# Fitting a nanobody to thioredoxin

The starting design is a nanobody that rests against bacterial thioredoxin using its CDR loops and part of its framework. All structures and binding effects here, however believable, are computed rather than measured.

Target: MKVINKAEFEQITKQGVVLVDFFATWCGPCKMLAPVLEELAEDMNGKMEIVKVDVDQEGDLAMKFGIMSVPTMIVFKDGEAVKQISGYQAKGQLLNILNPLL

Starting nanobody: QVQLQESGGGLVQPGGSLRLSCAASGFTSDVPKMSWVRQAPGEGREWVSSIRTDDGKEFYAKSVKGRFTIARDNVKNTLYLLMDSLKSDDTAVYYCAKLGPGPGSFEYSWGQGTQVTVSS

Structure prediction before any mutation:
Amino acid sequence: MKVINKAEFEQITKQGVVLVDFFATWCGPCKMLAPVLEELAEDMNGKMEIVKVDVDQEGDLAMKFGIMSVPTMIVFKDGEAVKQISGYQAKGQLLNILNPLL
Amino acid sequence: QVQLQESGGGLVQPGGSLRLSCAASGFTSDVPKMSWVRQAPGEGREWVSSIRTDDGKEFYAKSVKGRFTIARDNVKNTLYLLMDSLKSDDTAVYYCAKLGPGPGSFEYSWGQGTQVTVSS
Repeated sequence: MKVINKAEFEQITKQGVVLVDFFATWCGPCKMLAPVLEELAEDMNGKMEIVKVDVDQEGDLAMKFGIMSVPTMIVFKDGEAVKQISGYQAKGQLLNILNPLL
Repeated sequence: QVQLQESGGGLVQPGGSLRLSCAASGFTSDVPKMSWVRQAPGEGREWVSSIRTDDGKEFYAKSVKGRFTIARDNVKNTLYLLMDSLKSDDTAVYYCAKLGPGPGSFEYSWGQGTQVTVSS
């Protein structure tokens, strides 16, 4: 799973469906979410992008999007934030949220 | 529940310096991250600086890097923001924040804020 900076974030979220996982390396629920997102990324290859933002490294980006907790996932569709998901989610829960957006 | 109380704000001339303090009651070293955030009138909150409590690593917004210093006093259980070379666009309410555990997440909690005004 690619960890991106602000410049990469602005490029990758311009088009298509992109799930951005705002995480921290010290966060237990974030560590539990990581393998879920890896499996989801394999299943969604060619359908959407899944990337990560480290809130310690990119504090200004996290604050810009009002990230009040980690993990928080924001789904972008063609440059527009269309869903915000806070906290750990199992793969089935994420699929239920994502399938209508694809 | 940790309570956060900011102090040390005030009116200062451009080019001046201030030291902000954040006292934490019930606060322990197991809080993974503490931060300073500011909000100017009519604007959204802007992240300023953070410090991780496990390794002491410091992070700064570009707008303040080289001018502001975050520091923690473990004996007094106090977080500081040392602000130098202050500019008018540093005028804001400054909040102390911590990230603490919640259901399936880590969540922010905030102090009441302290006003910093940079004006001639």

Numbering runs sequentially along each chain, not by an antibody scheme. The binder's P32, K33, L99 and F106 gather around target W26, while its K33 and R52 form salt bridges with target D56. Framework residues V37, R45 and W47 cover target M63. In CDR3, G104, F106 and Y108 make backbone hydrogen bonds to target Y88, V70 and M68, respectively. This design is the current lead until a mutant improves on it.

## 1. E107H+Y108G

What does E107H+Y108G do in CDR3? Predicted affinity falls sharply. Binder E107 lay against target S69, and Y108 against target M68. The mutant cannot be placed reliably, perhaps because glycine removes a ring and loosens a hydrogen-bonded backbone, though either edit could be responsible.

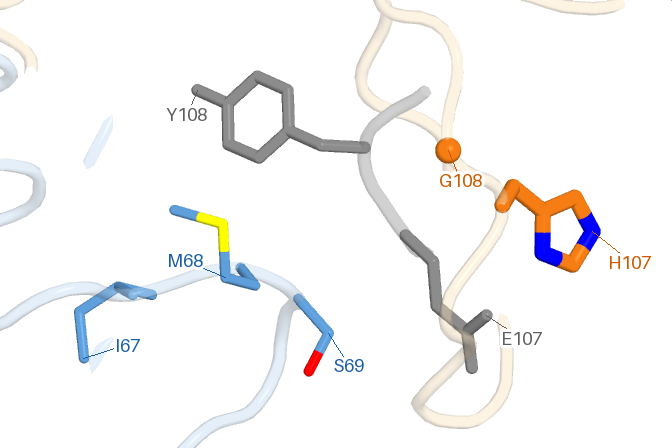
E107H+Y108G laid onto the earlier pose near target I67, M68 and S69, with old side chains gray, new ones orange and target residues blue. Throughout, dashed lines are the polar contacts of just the one model drawn; a bond that most other predictions lack is treated as absent in the text.

## 2. R52L

How does R52L fare in CDR2? Predicted affinity holds about level, and the edit is not kept. The salt bridge to target D56 gives way to leucine packing against target W26, apparently an even trade.

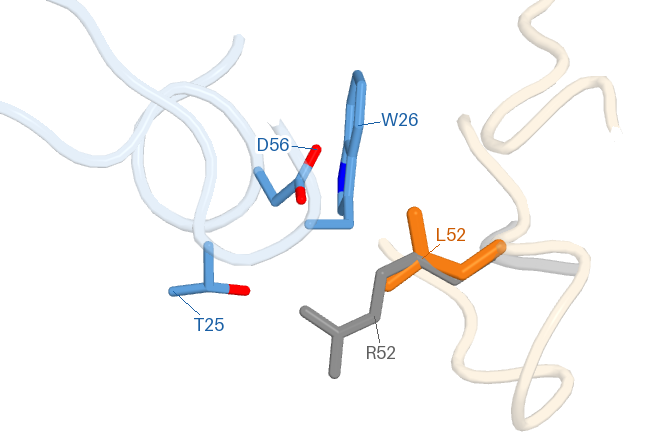
R52L beside target T25, W26 and D56.

## 3. F59Q+S105M

What about F59Q+S105M, in CDR2 and CDR3? This mutant is a poorer predicted binder. Binder F59 leaned on target D56, while S105 only grazed the target around S69 and G87. Losing the ring may matter, but no dependable pose emerges to explain the result.

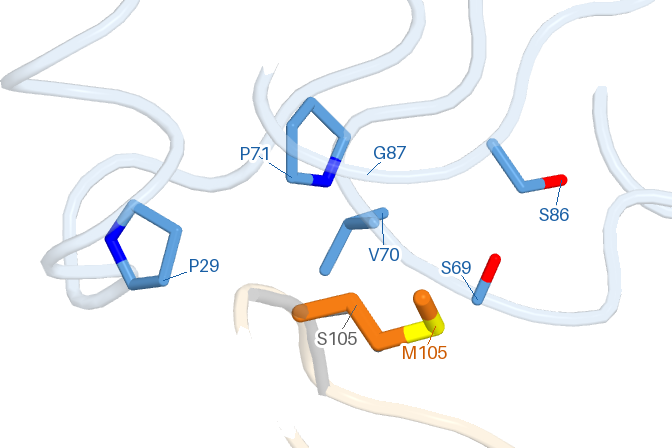
S105M among target P29, S69, V70, P71, S86 and G87.

## 4. P32V+G104W

Where does P32V+G104W take the design? Predicted affinity falls steeply. CDR1's P32 touched target W26, and binder G104 bonded to the backbone of target Y88. The new pose is uncertain, so crowding by tryptophan is only one possible cause.

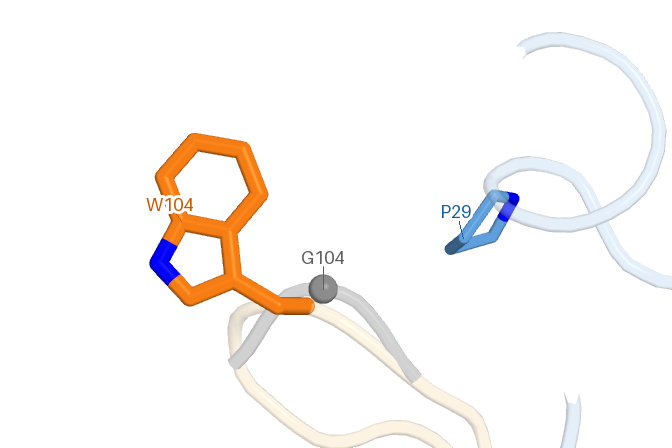
G104W near target P29.

## 5. R52L+F59K

What happens with R52L+F59K in CDR2? The mutant is a much poorer predicted binder. Both original residues contacted target D56, and their replacements cannot be located with confidence. Since R52L alone was neutral, suspicion falls on exchanging the ring for lysine, at least in this combination.

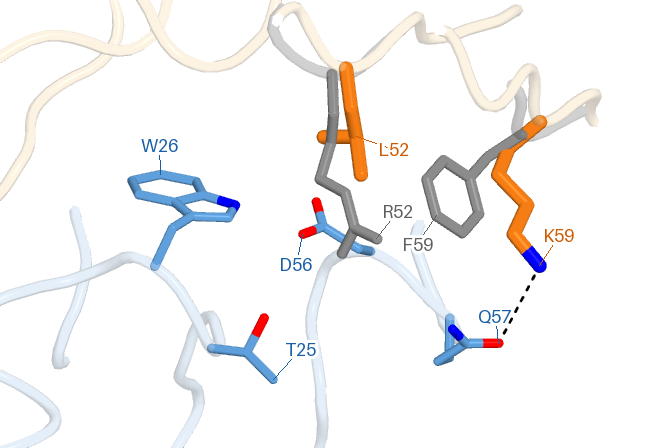
R52L+F59K near target T25, W26, D56 and Q57.

## 6. G104N

Does G104N change anything in CDR3? Predicted affinity hardly moves. Asparagine retains the backbone bond to target Y88 and adds packing against it, without evident benefit. The starting design remains the current lead.

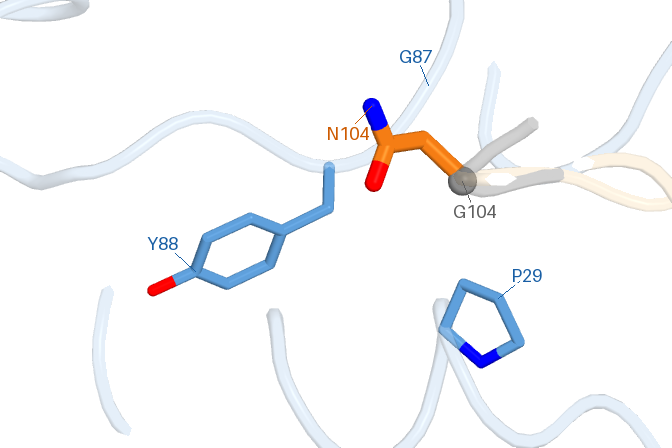
G104N beside target P29, G87 and Y88.

## 7. S105L+F106Y

How does CDR3 respond to S105L+F106Y? Predicted affinity rises, and this mutant becomes the current lead. Leucine settles against target S86 and G87, plausibly filling space that serine left open. Tyrosine preserves phenylalanine's contacts with target W26, C27 and P29 and its backbone bond to V70. Neither edit can be credited alone.

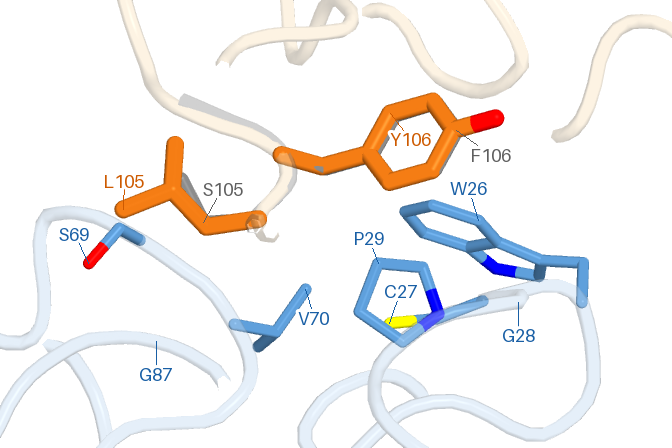
S105L+F106Y with target W26, C27, P29, S69, V70 and G87.

## 8. P32R+G56D

What comes of P32R+G56D, in CDR1 and CDR2? Predicted affinity stays much the same, so neither edit is kept. Arginine still lies against target W26 and adds a hydrogen bond to its backbone. That gain may be offset, as binder K33 loses its packing with target W26 and binder E107 with target S69. Binder position 56 makes no lasting contact either way.

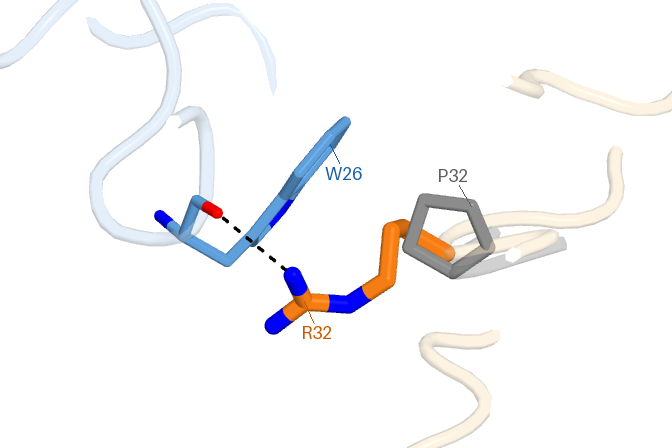
P32R beside target W26.

## 9. P101R+G104H

And P101R+G104H in CDR3? The result is a poorer predicted binder. Arginine merely brushes target P29, where proline had no stable contact, and histidine keeps the backbone bond to target Y88. These contacts do not explain the loss, though replacing proline and glycine could alter the loop's preferred shape.

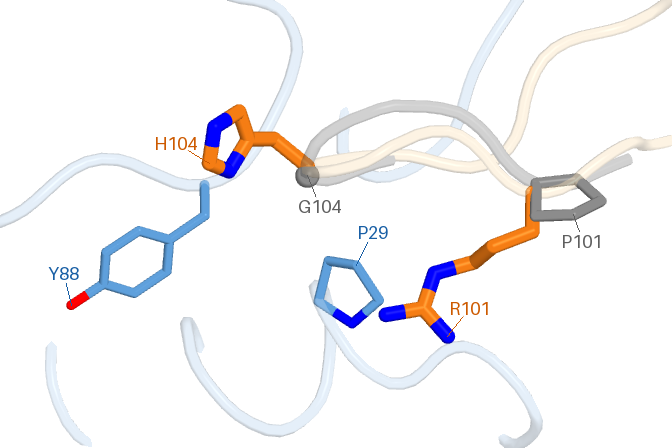
P101R+G104H near target P29 and Y88.

## 10. R52H+L99I

What follows from R52H+L99I, in CDR2 and CDR3? The mutant is a better predicted binder, and both edits join the current lead. Binder R52 had touched target W26 and formed a salt bridge with target D56. Histidine packs against both and hydrogen-bonds to D56. Isoleucine contacts target W26 as leucine did, leaving the source of the gain open.

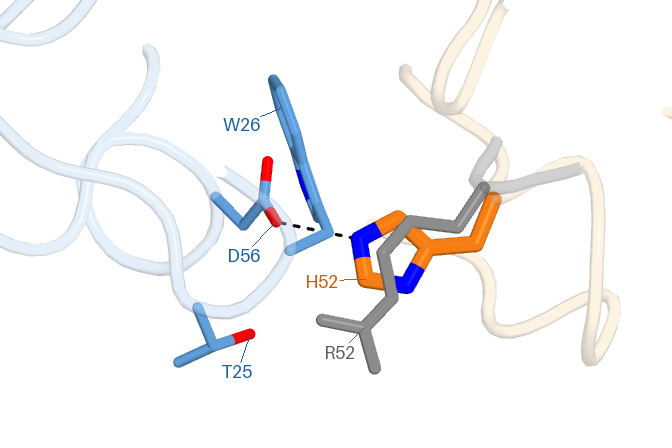
R52H beside target T25, W26 and D56.

## 11. K33H+H52K

What if CDR1 and CDR2 exchange side chains through K33H+H52K? Predicted affinity falls a long way. Binder K33 and H52 each engaged target W26 and D56, and the mutant has no trustworthy pose. Mostly uncharged histidine probably cannot replace the K33 salt bridge, and lysine at 52 may be poorly placed to compensate.

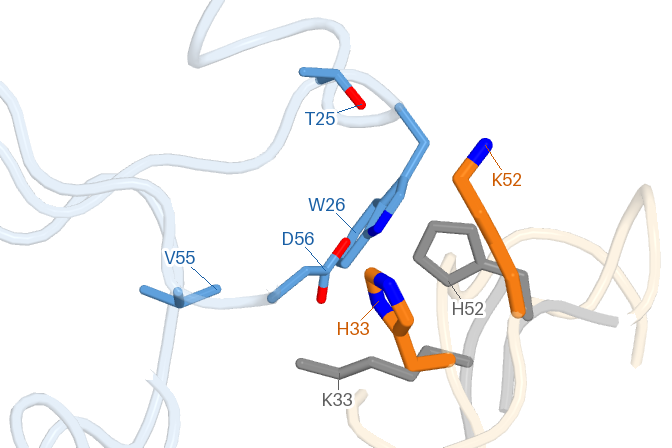
K33H+H52K laid onto the earlier pose near target T25, W26, V55 and D56.

## 12. P32R+Y106F

How does P32R+Y106F compare with the current lead? It is a far poorer predicted binder. The contacts offer no explanation: phenylalanine keeps tyrosine's partners, arginine again bonds to the backbone of target W26, and binder H52 gains a hydrogen bond to that residue too. P32R was tolerated in mutant 8, which suggests that the tyrosine hydroxyl matters, but the backgrounds differ.

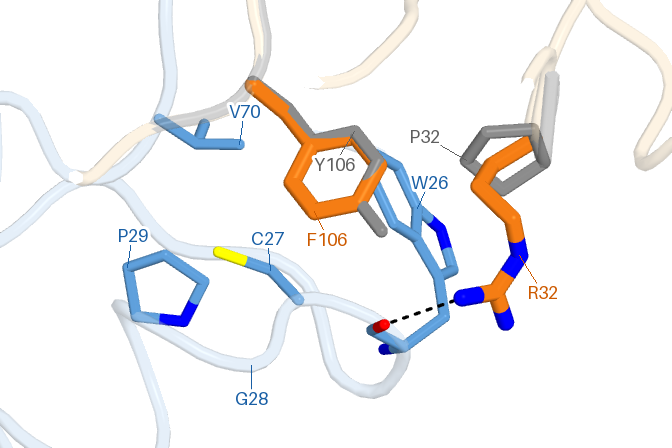
P32R+Y106F with target W26, C27, G28, P29 and V70.

## 13. H52L

What does H52L do on its own? Predicted affinity rises, making this the current lead. Leucine gives up histidine's hydrogen bond and only skims target W26 and D56, while binder F59 gains contact with target Q57. CDR2 may settle more comfortably, although leucine offered no advantage over arginine in the starting design.

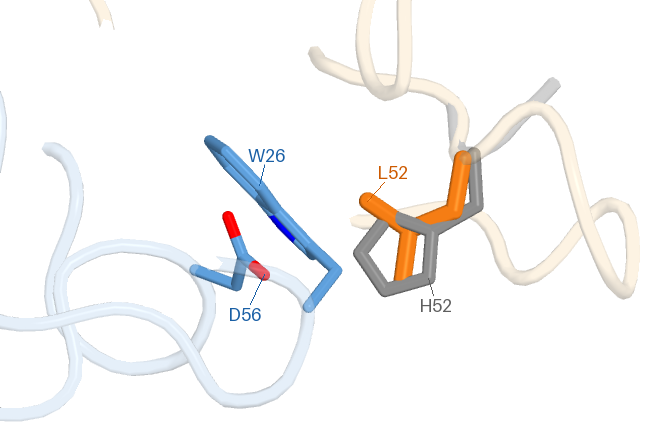
H52L beside target W26 and D56.

## 14. G104I

What is the effect of G104I in CDR3? Predicted affinity falls heavily. The backbone bond to target Y88 survives, and isoleucine adds packing with target G87 and Y88, so contacts alone do not account for it. This loop may need a backbone shape that glycine and asparagine adopt more easily than bulkier residues.

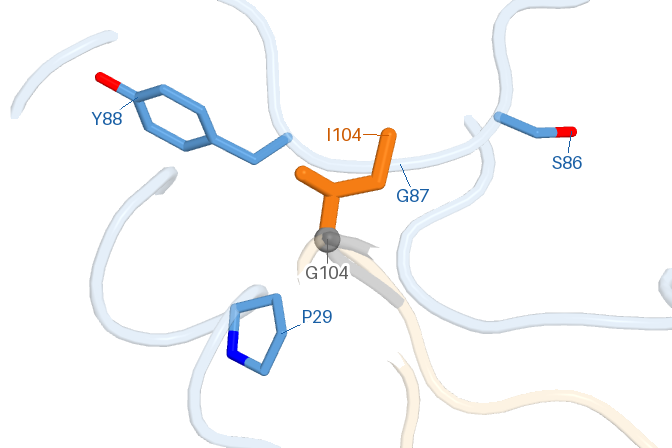
G104I near target P29, S86, G87 and Y88.

## 15. I99L

Does the CDR3 reversal I99L matter? Yes, it gives a much poorer predicted binder. Both isomers touch target W26, and binder K33 even gains packing with target D56. This single edit shows that isoleucine is preferred in the current lead, possibly because its branching fits better beside the tryptophan.

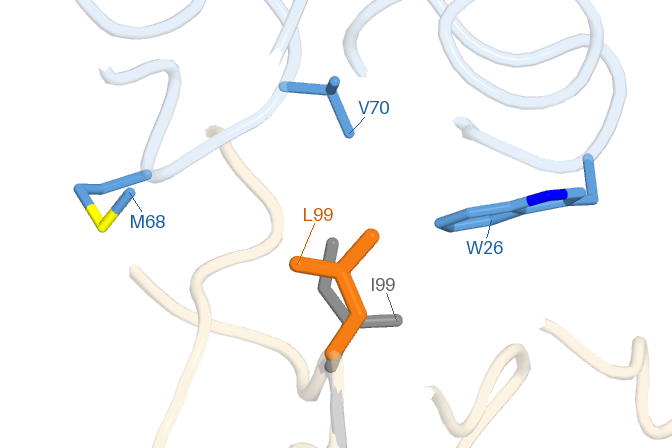
I99L with target W26, M68 and V70.

## 16. L52D+K57I

How does L52D+K57I play out in CDR2? Predicted affinity falls markedly. Binder L52 lightly touched target W26 and D56, and binder K57 grazed target Q57. Aspartate might be repelled by target D56, but with paired edits and no reliable pose, that remains an inference.

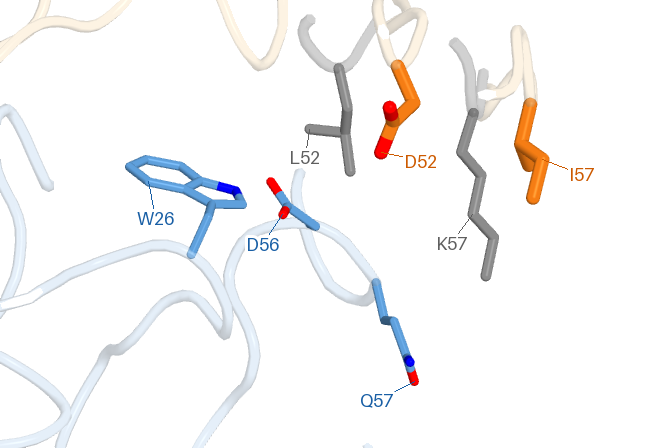
L52D+K57I near target W26, D56 and Q57.

## What this target wants

The best design is mutant 13, which carries R52L+L99I+S105L+F106Y. It is a far better predicted binder than the starting design, with a confidently modelled interface.

Final nanobody: QVQLQESGGGLVQPGGSLRLSCAASGFTSDVPKMSWVRQAPGEGREWVSSILTDDGKEFYAKSVKGRFTIARDNVKNTLYLLMDSLKSDDTAVYYCAKIGPGPGLYEYSWGQGTQVTVSS

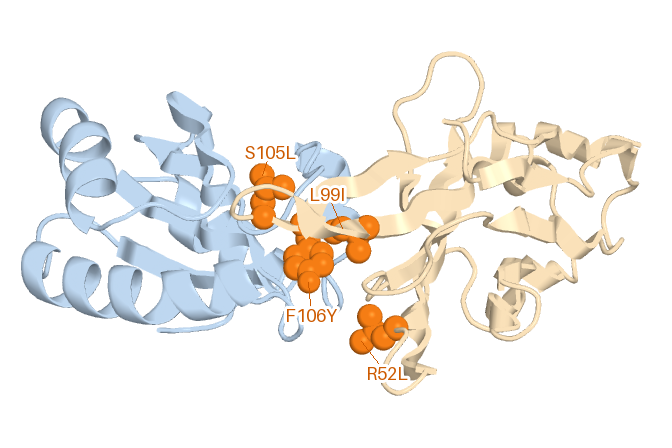
The final complex, with the target pale blue, the binder pale orange and side chains that differ from the start as orange spheres.

The predictions favor surrounding target W26 with binder P32, K33, I99 and Y106. Isoleucine is clearly preferred to leucine at 99, while the case for tyrosine at 106 rests on paired edits. Near target D56, they favor a positive lysine at binder position 33, an aromatic ring at 59 and a neutral leucine at 52.

In CDR3, the favored arrangement keeps backbone bonds from 104, 106 and 108 to target Y88, V70 and M68. Glycine suits 104, and leucine at 105 reaches target S69, S86 and G87. The binder's aromatic Y108 and W110 cover target M68, and its V37, R45 and W47 cover target M63, although the framework positions were never varied.

The predictions argue against bulky residues at binder position 104, particularly isoleucine. With less certainty, because the edits came in pairs, they also disfavor an acid at 52 and the loss of K33, F59 or Y108. Added contacts alone are no assurance of higher predicted affinity.